Target: putative N-acetyltransferase YjcF, from Pseudomonadota.

Target sequence: MVRNRLGQPLATGRLLTEAPGVGRIGRMAVIRVMRGTQRGADVLKALLAAAWARGDQEVVLSAQRSAAGFYARLGFEERGPDFDEAGIPHVEMVRRR

Starting minibinder: MSIVRFRVRDQIIEGSTRFPPEWLEAVEAALHRQRGLGGPPEVIVVAVHENRKFLARFRRIPGRREGRFPVYRIEGLEELPFSNQ

The two are predicted to dock like this:
Amino acid sequence: MVRNRLGQPLATGRLLTEAPGVGRIGRMAVIRVMRGTQRGADVLKALLAAAWARGDQEVVLSAQRSAAGFYARLGFEERGPDFDEAGIPHVEMVRRR
Amino acid sequence: MSIVRFRVRDQIIEGSTRFPPEWLEAVEAALHRQRGLGGPPEVIVVAVHENRKFLARFRRIPGRREGRFPVYRIEGLEELPFSNQ
Repeated sequence: MVRNRLGQPLATGRLLTEAPGVGRIGRMAVIRVMRGTQRGADVLKALLAAAWARGDQEVVLSAQRSAAGFYARLGFEERGPDFDEAGIPHVEMVRRR
Repeated sequence: MSIVRFRVRDQIIEGSTRFPPEWLEAVEAALHRQRGLGGPPEVIVVAVHENRKFLARFRRIPGRREGRFPVYRIEGLEELPFSNQ
């Protein structure tokens, strides 16, 4: 759970460039805690808008399996097999422009 | 032009824009544990706190380091409206 130094809830995320025309969203760790909340969706939508505005053709992320439904409802599709990271199952997900 | 510098974990951020204190924690959370020496060349951060939404753009300054820490320039900080408005 991400909170500011006063203990108040904070949703955050970041966008990097993975390859030309391909953005990668990460640091959505708050997403699991905030799954199903408007705040997580607000962050994700803003990052997608920034990706499209800079010319990305697709955006990718590594989703914990438990969060895949959240991303699917926001237009992401699974790509490839599940993989473990730190003992937690993950899946790559992609949303195209 | 005023230059403001912050140490945020493993990064130093420079720019003319000041962060509200609560925003600095969002930047720290988003930038923490960057992969690879030198860090990514561009980072866009979005955070929501108390019904306010912010977007910040950071660009790594090529060849600039303070010790082992890459130096990023803040190139923009803007408050975003919520999509339901």

All structures and outcomes below were computed rather than measured, and remain unverified predictions.

## Mutant 1

Under Glu25Leu, the binder's predicted affinity hardly moved, so the starting design remained the reference. Glu25, in the binder's first helix, had rested against target Asn4 and hydrogen-bonded to the Arg5 backbone. Leucine only grazed target Leu10, suggesting that those polar contacts were dispensable.

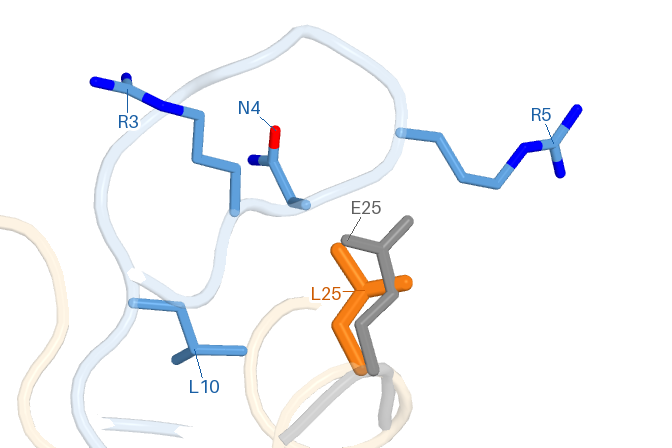
Glu25Leu near target Asn4, Arg5 and Leu10, with the old side chain gray, the new one orange and target residues blue. These views use one predicted model apiece and draw its polar contacts as dashes; a bond that most other predictions lack is treated as absent in the text.

## Mutant 2

Per the model, Arg33Val + His49Val probably did not alter affinity. In the helix, Val33 removed a positive charge near target Arg27, but also a backbone hydrogen bond to it. On the binder's third strand, Val49 still touched target Gln8 but lacked histidine's hydrogen bonds to Asn4 and Gln8. Reduced repulsion may have offset the losses.

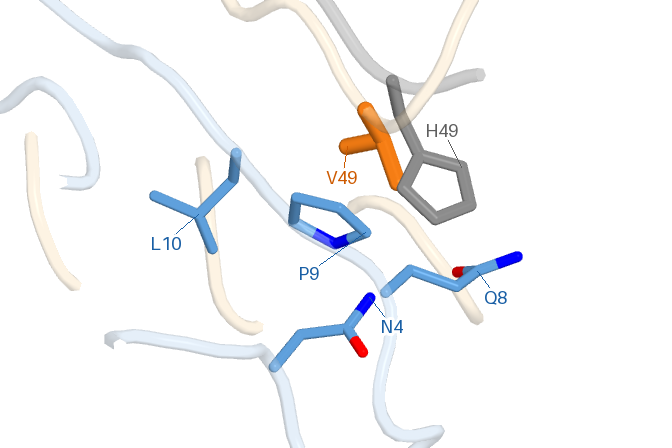
His49Val beside target Asn4, Gln8 and Leu10.

## Mutant 3

Val46Leu + Lys53Ala was modeled next, and it appeared to impair binding severely. No reliable pose emerged. Binder Val46 had paired its backbone with target Gly13 and nestled against the target helix at Val43, Ala46 and Leu47, whereas binder Lys53 made only glancing contact. Leucine may have been too long for that site, though neither change was tested alone.

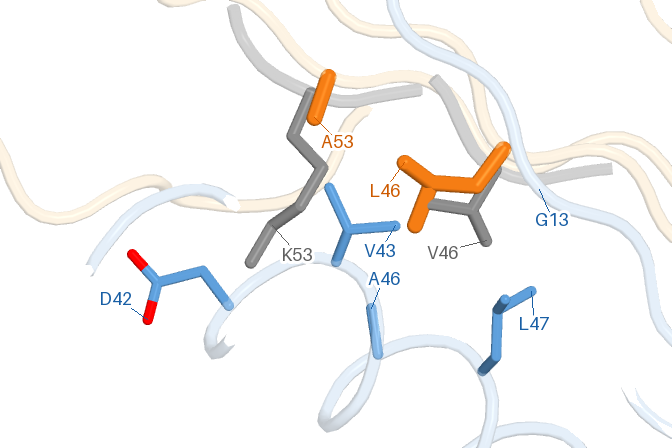
Val46Leu + Lys53Ala with target Gly13, Val43, Ala46 and Leu47.

## Mutant 4

Under Pro21Asp + Ala29Ile, computed affinity stayed about level. Helix position 21 had no lasting target contact with either side chain. Ile29 reached target Thr12 and Ile31 where alanine had only skimmed the surface, but the added packing brought no evident benefit.

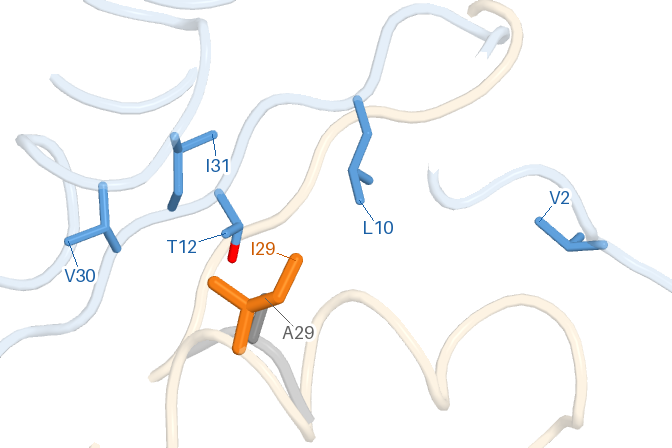
Ala29Ile beside target Thr12 and Ile31.

## Mutant 5

The model indicated that Glu25Gln probably left affinity unchanged. The neutral amide stayed against target Asn4 but lost the hydrogen bond to the Arg5 backbone, which again seemed to matter little.

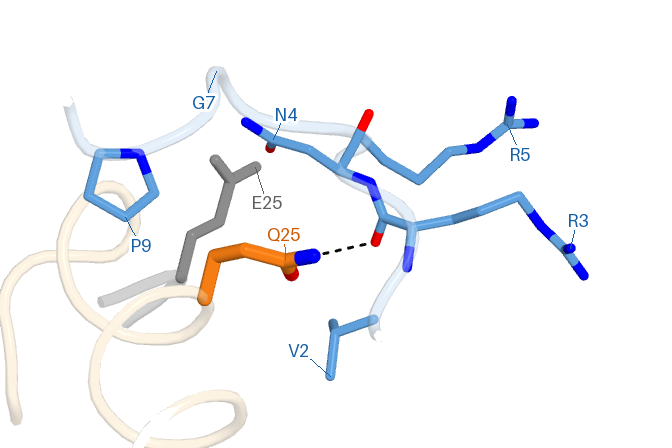
Glu25Gln near target Asn4 and Arg5.

## Mutant 6

When modeled, Glu25Tyr + Glu42Asn appeared to leave binding unaffected. Tyr25 lay against target Gly7. On the third strand, Asn42 gave up the salt bridge to target Arg54, so that charge pair was probably not essential.

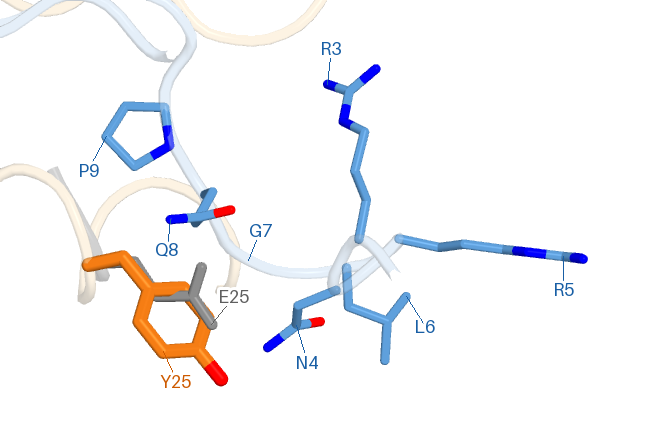
Glu25Tyr near target Asn4, Arg5 and Gly7.

## Mutant 7

With Arg33Glu + Asn51Asp, predicted affinity held roughly steady. Glu33 turned the like-charge pairing with target Arg27 into a salt bridge, and loop residue Asp51 formed another with target Arg39 in place of a hydrogen bond. The cost of drawing charges out of water may have cancelled their attraction.

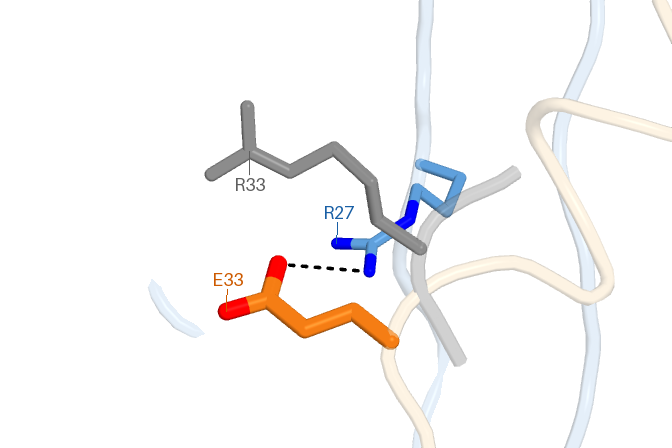
Arg33Glu beside target Arg27.

## Mutant 8

Per the model, Ala47Trp probably made little difference to affinity. Alanine, on the third strand, had brushed target Leu10, Ala11 and Thr12. Tryptophan settled against Thr12, so there seemed to be room for bulk but no reward for it.

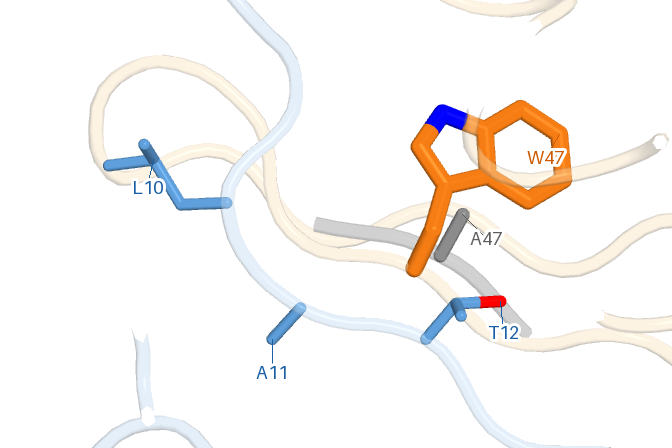
Ala47Trp with target Leu10, Ala11 and Thr12.

## Mutant 9

The change modeled here was Gln34Lys, and binding appeared unaffected. In this pose, the helix glutamine only just reached target Arg14 and Arg27, and lysine made similarly faint contact with Arg27.

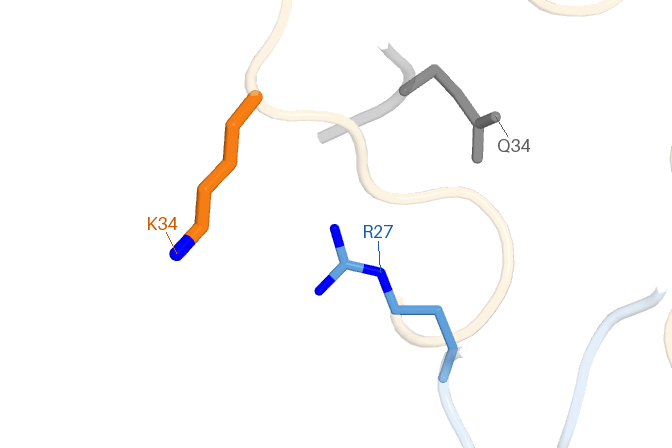
Gln34Lys near target Arg27, with the old binder laid onto the new pose.

## Mutant 10

Under Val45Lys + Phe82Glu, predicted affinity fell sharply. The binder could no longer be placed with confidence. Its Val45 had lain near target Arg14, and its loop residue Phe82 against target Asp42. Each change thus risked bringing like charges together, and either could have been responsible.

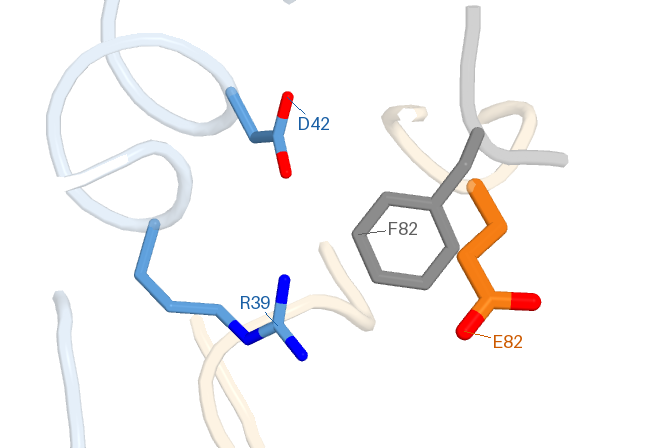
Phe82Glu near target Arg39 and Asp42, with the mutant laid onto the earlier design's pose.

## Mutant 11

Per the model, Glu28Arg probably boosted affinity, and this mutant became the reference. Neither side chain at this helix position held a steady target contact, so direct contacts did not explain the gain.

The pose shifted, however. Binder Arg33 now leaned on target Pro9 and Thr12, and binder Gln34 hydrogen-bonded to Thr12, while the salt bridge to target Arg54 disappeared. The charge reversal may have acted indirectly, by favoring a different seating of the helix.

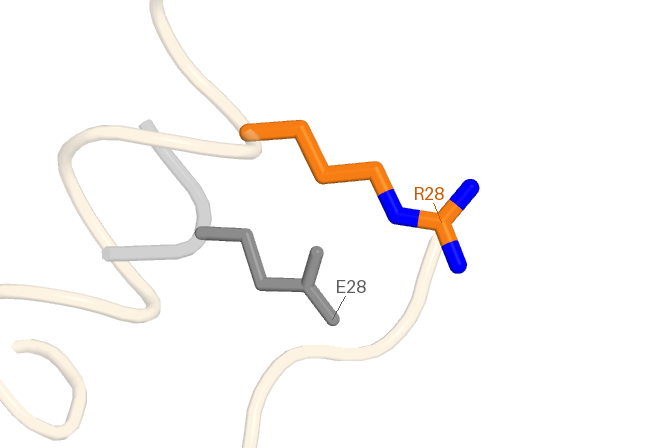
Glu28Arg, with the old binder laid onto the new pose and no target residue close enough to draw.

## Mutant 12

Modeled on the new reference, Gln34Arg + Pro40Thr appeared to impair binding greatly. Gln34 had hydrogen-bonded to target Thr12 and the Arg27 backbone. Arginine lost both bonds and brought its positive charge up against target Arg14. Loop residue Thr40 preserved proline's contact with target Leu16, making position 34 the likelier, though unproven, cause.

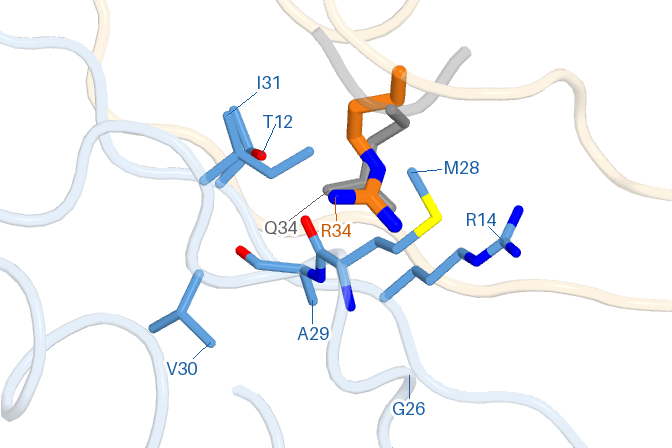
Gln34Arg near target Thr12 and Arg14.

## Mutant 13

Under Phe19Tyr + Arg33Val, predicted affinity moved upward, and both changes joined Glu28Arg in the reference. Loop position 19 made no stable target contact before or after. Val33 packed against target Leu10 and Thr12, where arginine had met Pro9 and Thr12. New backbone hydrogen bonds linked binder Val46 to target Thr12 and binder Glu50 to target Pro9, although binder Val48 lost one to target Leu10.

A compact nonpolar side chain may have suited the shifted helix. Still, Arg33Val had brought no gain alongside His49Val in the earlier pose, and a contribution from Tyr19 could not be excluded.

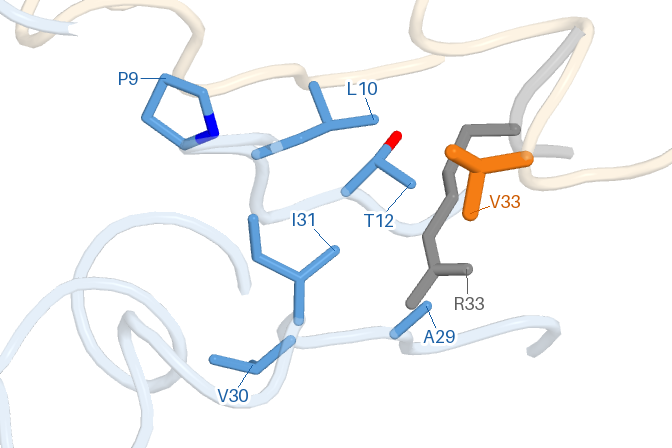
Arg33Val beside target Pro9, Leu10 and Thr12.

## Mutant 14

According to the model, Glu50Lys probably did not alter affinity. This loop position lost its backbone hydrogen bond to target Pro9 and kept only light contact with Gln8 and Pro9, suggesting that the bond contributed little.

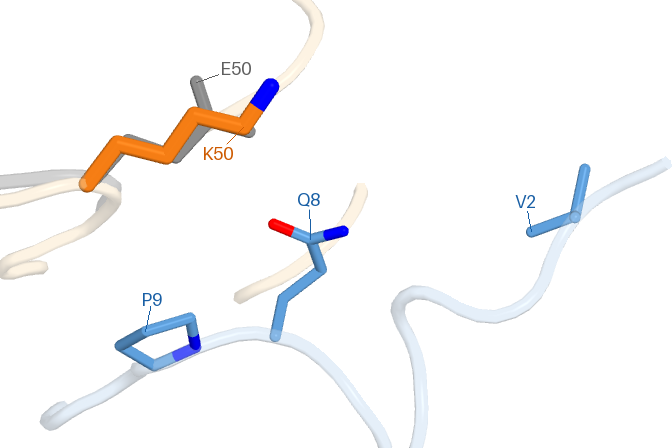
Glu50Lys near target Gln8 and Pro9.

## Mutant 15

Leu37Arg was modeled in this case, and it appeared to weaken binding substantially. The backbone of loop residue Leu37 had hydrogen-bonded to target Arg14, whereas arginine found no lasting contact. The pose shifted, loosening binder Val33 from target Leu10 and binder Gln34 from target Thr12 and Arg27. Repulsion from the target's arginines was a plausible cause.

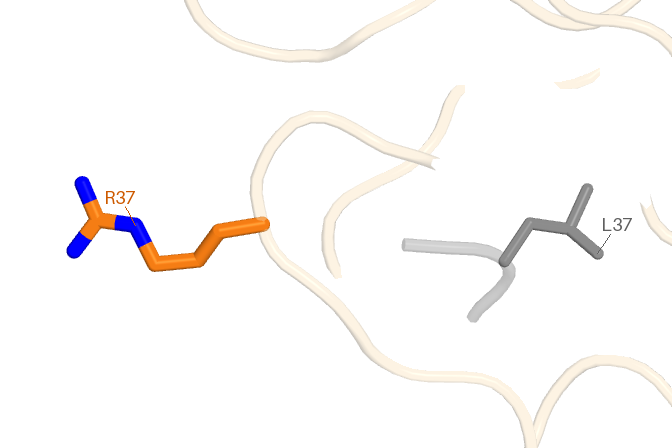
Leu37Arg, with the old binder laid onto the new pose and no target residue near enough to show.

## Mutant 16

Under Val48Leu + Glu50Ile, computed affinity barely moved. Leu48 kept its backbone pairing with target Ala11 and added one with Leu10. Ile50 traded the bond to target Pro9 for packing against Leu10. Binder Val33 and Gln34 lost some contacts, perhaps balancing those gains.

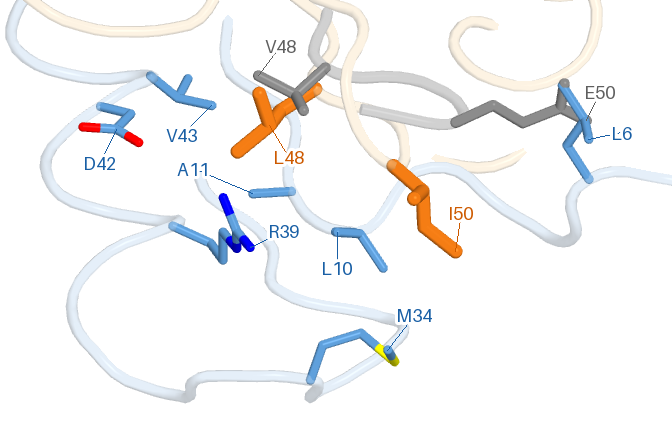
Val48Leu + Glu50Ile with target Leu10, Ala11 and Arg39.

## Mutant 17

Per the model, Val48Ile probably left affinity where it was. Isoleucine retained the backbone bond to target Ala11 and the contact with Arg39, while exchanging target Met34 for Val43. This site seemed to accept several aliphatic shapes.

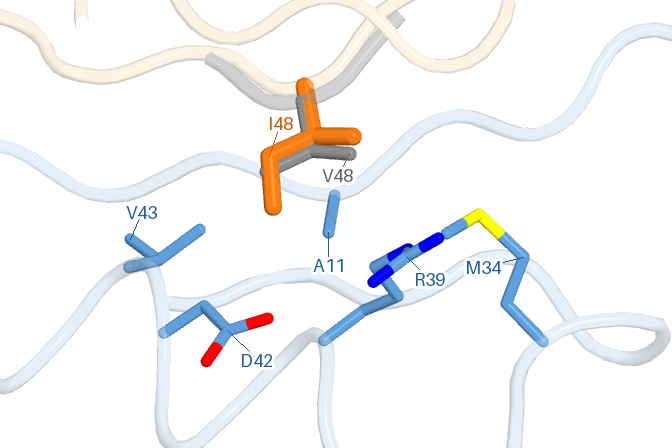
Val48Ile among target Ala11, Met34, Arg39 and Val43.

## Mutant 18

In the model, Gln34Leu + Val46Ile appeared to impair binding severely. Leu34 lost glutamine's hydrogen bonds to target Thr12, Gly13 and Arg27, and the following binder loop lost contacts with target Arg14 and Leu16. Ile46 kept its pairing with target Gly13 and its packing against the target helix, but lost the bond to Thr12. This pointed toward position 34 without clearing Ile46.

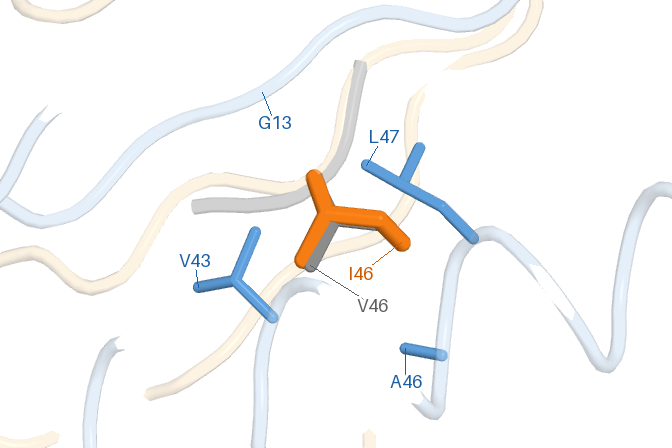
Val46Ile with target Gly13, Val43, Ala46 and Leu47.

## Mutant 19

Under His49Lys + Leu80Glu, predicted affinity was essentially unchanged. Lys49 rested against target Leu10 as histidine had, and position 80 only grazed target Ala46 either way. Both sites seemed to tolerate charge.

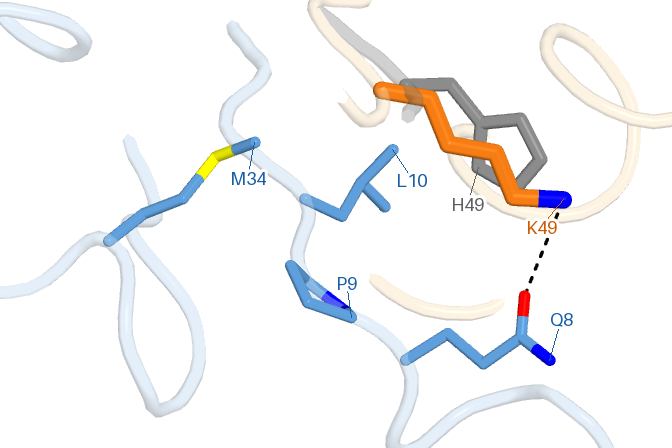
His49Lys near target Gln8, Pro9 and Leu10.

## Final design and what the target favored

The best design was mutant 13, carrying Phe19Tyr + Glu28Arg + Arg33Val. It was predicted to bind far better than the starting design, with a confidently modeled interface.

Final sequence: MSIVRFRVRDQIIEGSTRYPPEWLEAVRAALHVQRGLGGPPEVIVVAVHENRKFLARFRRIPGRREGRFPVYRIEGLEELPFSNQ

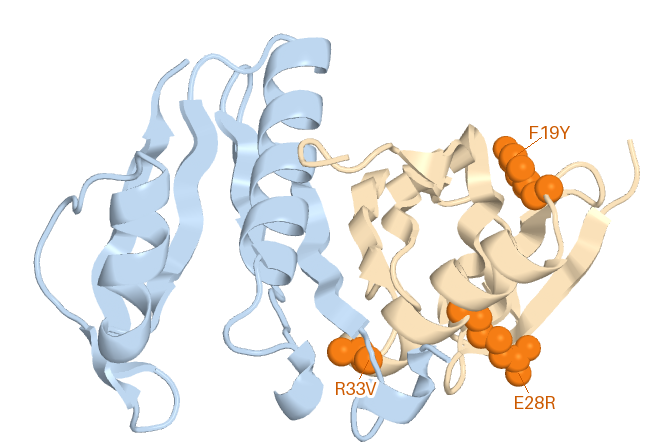
The final complex, with the target pale blue, the binder pale orange and side chains that differ from the start as orange spheres.

The predictions favored a binder strand pairing with the target's strand, with the backbones of binder Ile44, Val46 and Val48 bonded to target Leu15, Gly13 and Ala11. Their aliphatic side chains lay against the target's helices. Position 48 accepted valine, leucine or isoleucine. Valine was safest at 46, since both larger replacements came in double mutants with much weaker predicted binding. Nonpolar contacts flanked this core, with binder Pro40 and Val43 on target Leu16 and the ring of binder Phe82 against target Arg39 and Asp42.

On the binder's helix, the model favored Arg28, apparently indirectly, and a hydrogen-bonding glutamine at 34 once the pose had shifted. A small nonpolar Val33 against target Leu10 and Thr12 was favored in combination with binder Tyr19.

The predictions argued against positive charge near target Arg14, most clearly at binder position 37 and less certainly at 45 or, in the shifted pose, 34. An acid at binder position 82, beside target Asp42, was also suspect. Extra salt bridges, added bulk at 29 or 47, and changes at 25, 49 or 50 offered no predicted advantage.